# Mutating a nanobody against immunity protein Imm1

The target was immunity protein Imm1 from Pseudonocardiaceae: MAELGVWYDQDSRDAYDEGDPVIPMRTAAELDALIERVRADTVAHRCPAMIQVGILGNEGYPVLEVGLGQDKGFIHYHAHDAGRTIGDGDPATTVEYVYMGSLSDVPADSEVPIETVRRGLHEFLATGTRPSVVSEEP

The starting nanobody, numbered sequentially, was: QVQLVESGGGLVQPRGSLRLSCAASGFAFELMMLSWYRQAPGKEREMVSTIMPFGSSTNYSDSVKGRFTISRDNAKNTVYLHMNSLKPEDTAVYYCNAKYFGRNPWGQGTQVTVSS

Modelled complex:
Amino acid sequence: MAELGVWYDQDSRDAYDEGDPVIPMRTAAELDALIERVRADTVAHRCPAMIQVGILGNEGYPVLEVGLGQDKGFIHYHAHDAGRTIGDGDPATTVEYVYMGSLSDVPADSEVPIETVRRGLHEFLATGTRPSVVSEEP
Amino acid sequence: QVQLVESGGGLVQPRGSLRLSCAASGFAFELMMLSWYRQAPGKEREMVSTIMPFGSSTNYSDSVKGRFTISRDNAKNTVYLHMNSLKPEDTAVYYCNAKYFGRNPWGQGTQVTVSS
């Protein structure tokens, strides 16, 4: 069973600021609590947040970029078998997420139902490998 | 541990051009938010340009917009600052900065001097 590291930095524009620390995650309950914290923090905001997720003790891959919206989110998986979630959005458009204190454009067709994102994160916690909800990039 | 090493600074004439490089050691370079800052003598360090890890989004301070371009090459673990139309007020030590996974490393800087 892997111990995950989650980095959720809401304001990283100040270069002298240490920012928020990496949050260790060992259990599904801790992971669910974090997911709900991130979603709650942005419920009244124009756009949701995205976070970084990796395996504590590993240097490098795999690492995930994860969007945590109210109804939708996404997973981008960075490894040798890289991939992303693929939903029904328009591949020619983007949606905005707050990432390290800045706005980032994410392909609209990366978005899937938030429960799909939750399932993918639970699989990553359990296996440390590419979640089944993540399609491998061609 | 990530280390950043800047290079490419030097003495250049006004309206000249220069390319700075910052090589990052370590893993997961594509997840780093990379920035260039500069500090002129007697002044505070100021942001010059930032490139986000996702979507290639870039940002520039007003003083350099249209003259400087930030870019990254994830295959080489390197971020660049292409500086054109250089002015004496661009004289400063230029620093590379990265943010990722709760870390905020800085390079040691590279001197850029624009002569009159």

All structures and binding outcomes here were predicted from modelled interfaces, not measured.

## Contacts across the three CDR loops

The first variant combined M52G, K99P and F101M. Binder M52 in CDR2 had rested on target S102. In CDR3, K99 had contacted target S12 and D14, while F101 lay against target V22 and Q52 through G54. Predicted affinity decreased sharply, and no reliable binding pose emerged. Lost packing or a proline-constrained loop could have been responsible.

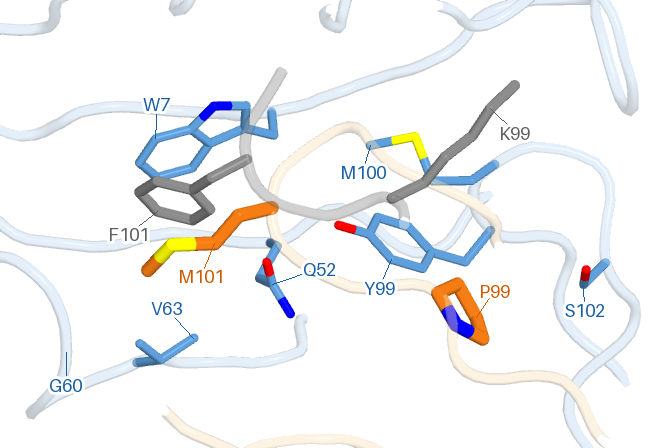
F101M and K99P near target W7, Q52 and M100, with old side chains gray, new ones orange and target residues blue. Only one of the repeated predictions is pictured each time, with dashes for its possible hydrogen bonds; a bond that most other predictions lack is treated as absent in the text.

Next came G55D, Y100E and G102V. G55 in CDR2 had grazed target D105, and the two CDR3 residues had lightly touched the area around target W7. The variant was far inferior to the start by the score and could not be placed confidently. Two added carboxylates may have been repelled by this acidic target.

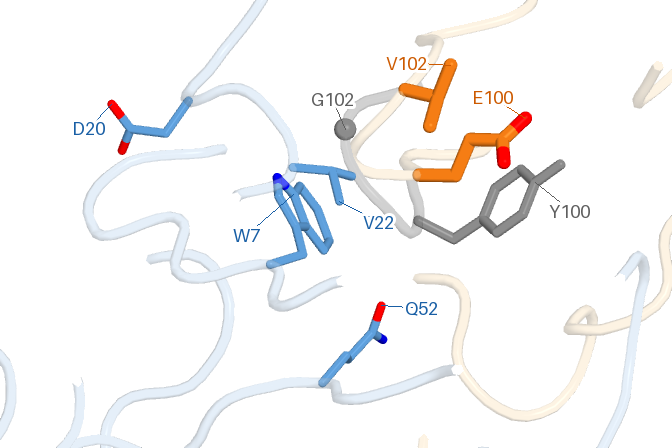
G102V and Y100E, overlaid on the starting pose, near target W7, D20, V22 and Q52.

M33K, F54I and F101L changed one residue per loop. M33 had touched target M100, F54 had covered target E65, H76, Y99 and V106, and F101 had lain along target Q52. Predicted affinity increased, and this became the baseline, the design on which further mutations were made.

Binder K33 hydrogen-bonded to target S102 and the M100 backbone. I54 exchanged target E65 for the nonpolar M50 and F74, while L101 kept a backbone bond to target Q52 and added one to W7. Binder K99 also gained a salt bridge to target D9. Better hydrophobic matching and extra polar bonds probably contributed, though no mutation could be credited alone.

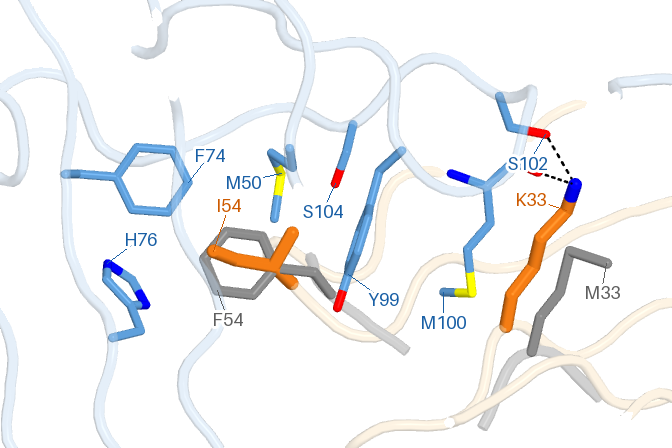
F54I and M33K near target M50, F74, M100 and S102.

L31M, G102N and N104V followed. L31 in CDR1 had nestled against target V63, E65 and H78. G102 had shared a backbone hydrogen bond with target G19, and N104 had skimmed target D17 through G19. The set was predicted to be very damaging. M31 retained leucine's contacts and V104 met target D17 and E18, but N102 lost the backbone bond and L101 left target V63. CDR3 may have needed glycine's flexibility to sit properly.

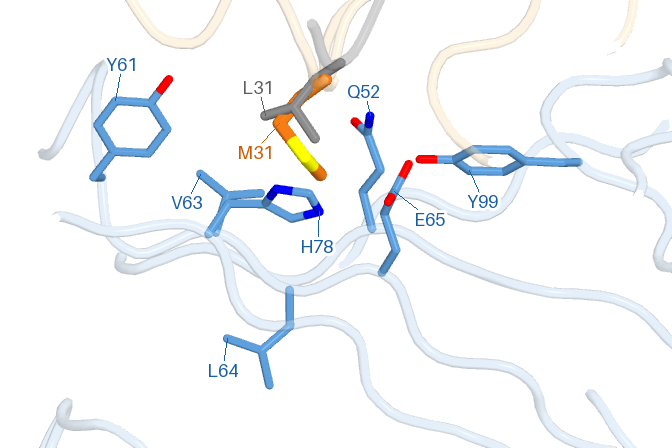
L31M among target Q52, V63, E65 and H78.

## CDR2 and the surface around target Y99

Another variant carried E30D, P53V and S57T. E30 had hydrogen-bonded to target Y61, P53 had pressed against target Y99 and M100, and S57 had bonded to the target D105 backbone. Predicted affinity fell steeply. D30 and T57 preserved their bonds, but V53 shifted to target E65, and binder I54 also lost target Y99. Proline plausibly held CDR2 against that aromatic ring.

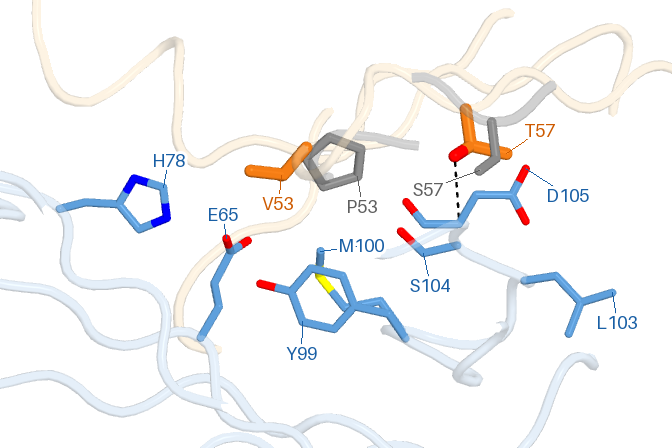
S57T and P53V near target E65, Y99, M100 and D105.

P53L, I54T and G102D altered the same proline, the isoleucine facing target M50 and F74, and the glycine bonded to target G19. They were expected to hurt greatly. Without a dependable pose, the cause remained uncertain, although both loops could have changed shape, and threonine offered less nonpolar surface.

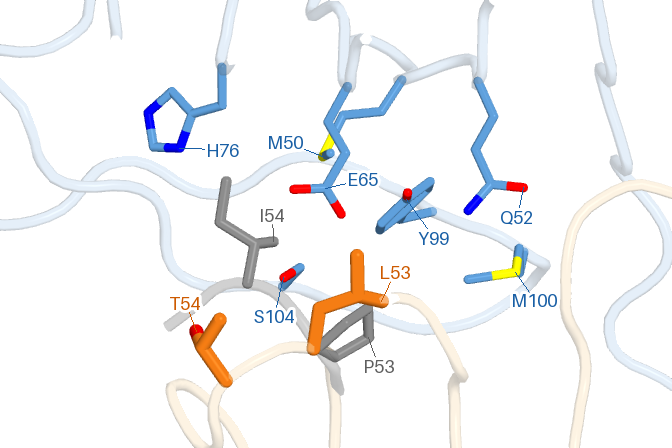
I54T and P53L, overlaid on the baseline pose, near target M50, H76, Y99 and M100.

## Side chains facing the target's loops and strands

F27H replaced a CDR1 ring that had leaned on target loop residues E59 and G60. It was predicted to be tolerated, and the baseline stayed. Histidine only brushed target E59, suggesting that the original packing contributed little.

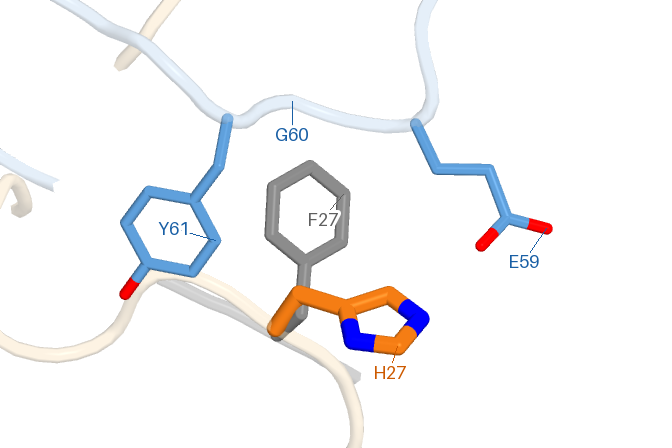
F27H beside target E59, G60 and Y61.

I54P changed the side chain spanning target M50, F74, H76, Y99 and V106. Predicted affinity decreased. Proline retained only target Y99, and the bonds from binder K33 to target S102 and binder K99 to target D9 disappeared. New hydrogen bonds elsewhere apparently could not compensate for uncovering the hydrophobic patch.

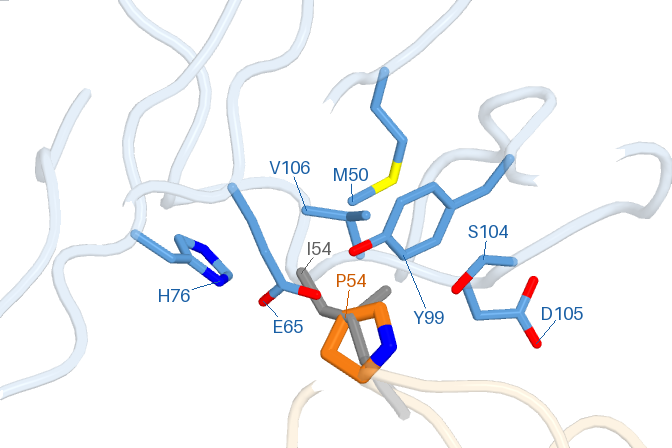
I54P near target M50, H76, Y99 and V106.

L31F put an aromatic ring where leucine had met target V63, E65 and H78. This variant was far inferior by the score. F31 kept its backbone bond to target Q52 but lost H78. That modest contact change hardly explained so large a drop; the rigid ring perhaps fitted these strands poorly.

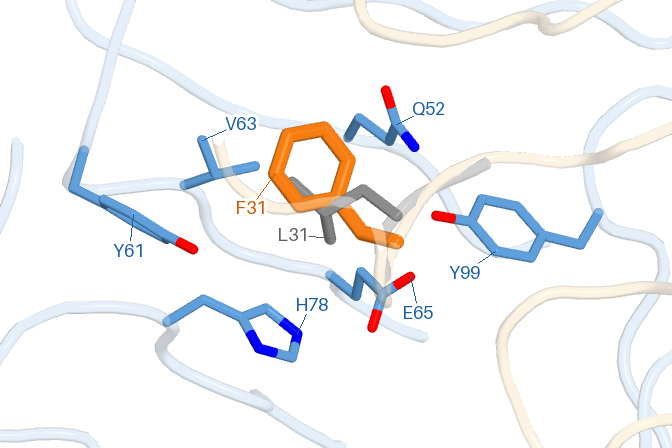
L31F among target Q52, V63, E65 and H78.

## CDR3 and its neighbouring loops

R103K exchanged one basic residue for another at a position lacking any stable target contact. Predicted affinity was essentially unchanged, and arginine was kept. Lysine found no lasting partner either, which probably explained the indifference.

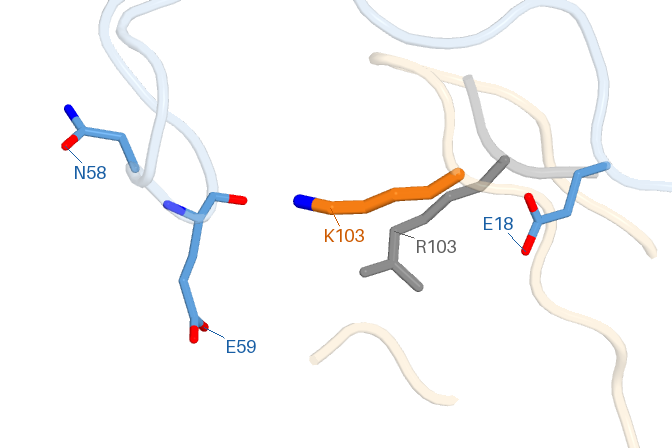
R103K with target E18, N58 and E59.

L31F was then paired with M52G and L101F. L31 had occupied its site by target H78, M52 had touched target Y99 and S102, and L101 had contacted target W7, Q52 and V63. The combination was predicted to be highly damaging. G52 made no steady contact, and F101 lost both backbone bonds. F31 kept target H78 this time, but its earlier result suggested that it could still account for much of the harm.

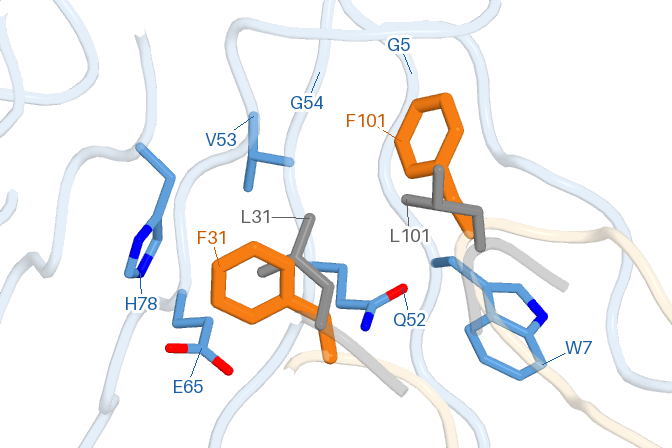
L31F and L101F near target W7, Q52, E65 and H78.

E30D, L101S and N104Y came next. E30 had bonded to target Y61, L101 had packed between target W7, Q52 and V63, and N104 had only grazed the loop around target E18. The variant was about level by the score and was not adopted. D30 bonded to target Y61 and H78. S101 gave up packing but hydrogen-bonded to target Q52, while Y104 lay against target W7, E18 and G19 and bonded to W7 and the D20 backbone. These gains may have offset the missing leucine.

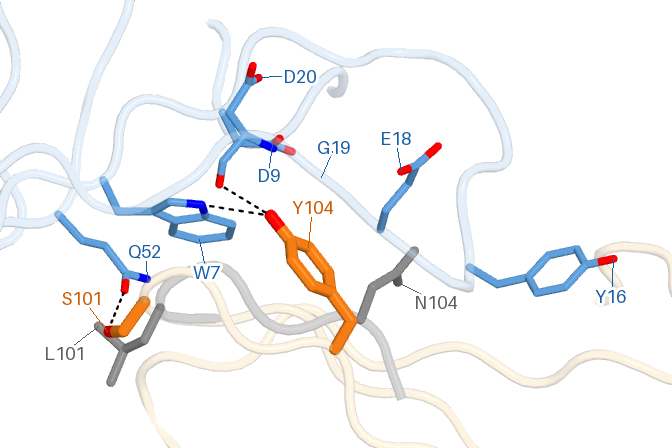
N104Y and L101S near target W7, E18, G19, D20 and Q52.

K99Y, G102P and N104F all fell within CDR3. K99 had formed the salt bridge to target D9, G102 had bonded to target G19, and N104 had sat loosely nearby. Predicted affinity dropped markedly, with no convincing pose. Tyrosine could not replace the positive charge, and proline lacked both glycine's flexibility and its backbone NH, so either might have unsettled the loop.

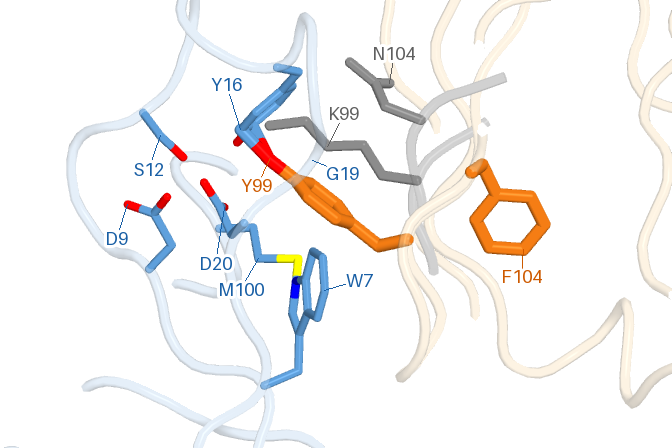
K99Y and N104F near target W7, D9, Y16 and G19.

## Contacts around target D105 and Y61

S57N lengthened a CDR2 residue that had hydrogen-bonded to the target D105 backbone. It was predicted to be advantageous and joined the baseline. Asparagine kept that bond, added another to the target D105 side chain and packed against target S104 and D105. Framework Y37 also gained a bond to the target A15 backbone. The amide's longer reach probably let it engage both backbone and carboxylate.

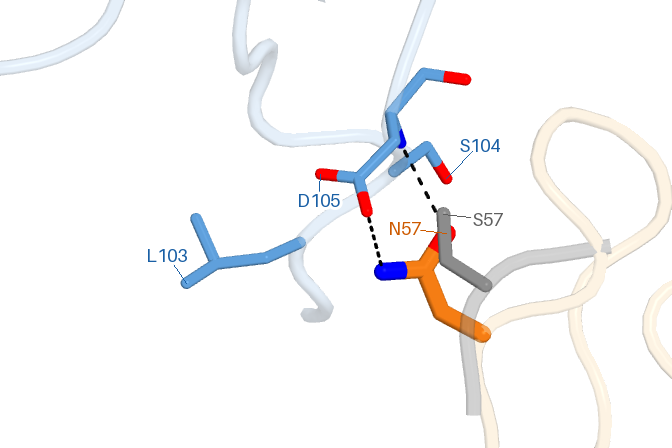
S57N beside target L103, S104 and D105.

A28T, K33Y and K99T were made on this baseline, where A28 had touched target Y61, K33 had bonded to the target M100 backbone, and K99 to the target D17 backbone. They were expected to hurt severely, and modelling yielded no trustworthy arrangement. Removing both lysines may have cost hydrogen bonds and attraction to the acidic target.

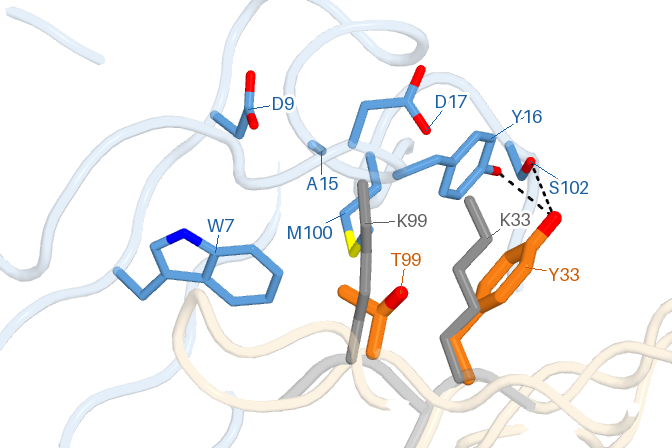
K99T and K33Y near target D9, D17, M100 and S102.

A28I, Y100F and R103K were also combined. A28 had rested on target Y61, Y100 had brushed target W7, Q52 and E59, and R103 in this baseline had formed a salt bridge to target E59. Predicted affinity barely moved, so the baseline stood. I28 reached target G60 as well as Y61, F100 remained peripheral, and K103 lost the bridge. Binder Q1 and K99 also lost hydrogen bonds. Either added packing balanced these losses, or those polar contacts mattered little.

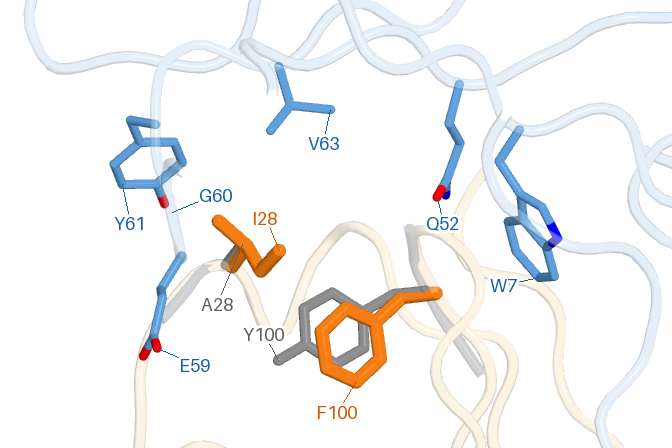
A28I and Y100F near target W7, Q52, G60 and Y61.

## What Imm1 wants from a binder

The best design carried M33K, F54I, S57N and F101L. It was far superior to the start by the score, with a moderately confident predicted interface.

Its sequence was: QVQLVESGGGLVQPRGSLRLSCAASGFAFELMKLSWYRQAPGKEREMVSTIMPIGSNTNYSDSVKGRFTISRDNAKNTVYLHMNSLKPEDTAVYYCNAKYLGRNPWGQGTQVTVSS

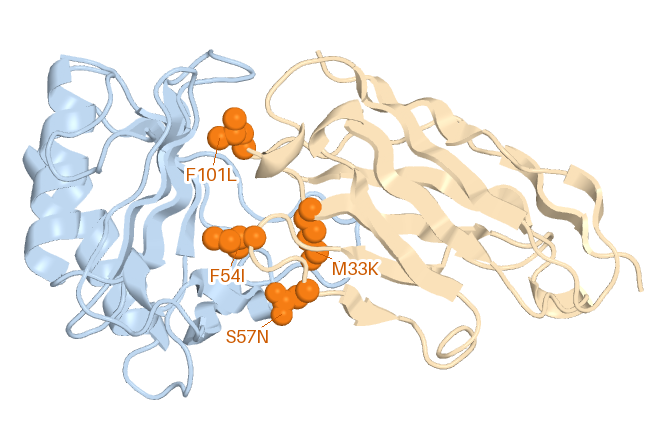
The final complex, with the target pale blue, the binder pale orange and side chains differing from the start as orange spheres.

The predictions favored medium-sized aliphatic side chains against the target's strands: binder L31 on target V63, E65 and H78, I54 on target M50, Y99 and V106, and L101 beside target Q52 and V63. Single mutations supported the first two, whereas position 101 also accepted serine alongside E30D and N104Y. Around this core, the models preferred an amide at binder 57 to bond with target D105 and, less certainly, lysines at 33 and 99 to bond with the target backbone. Binder positions 27, 28, 30, 100 and 103 tolerated some substitutions.

The predictions argued against phenylalanine at binder 31 and proline at 54. Every variant that replaced binder M52, P53, K99 or G102, or introduced extra acidic residues, also had much lower predicted affinity, although those changes were never tested alone.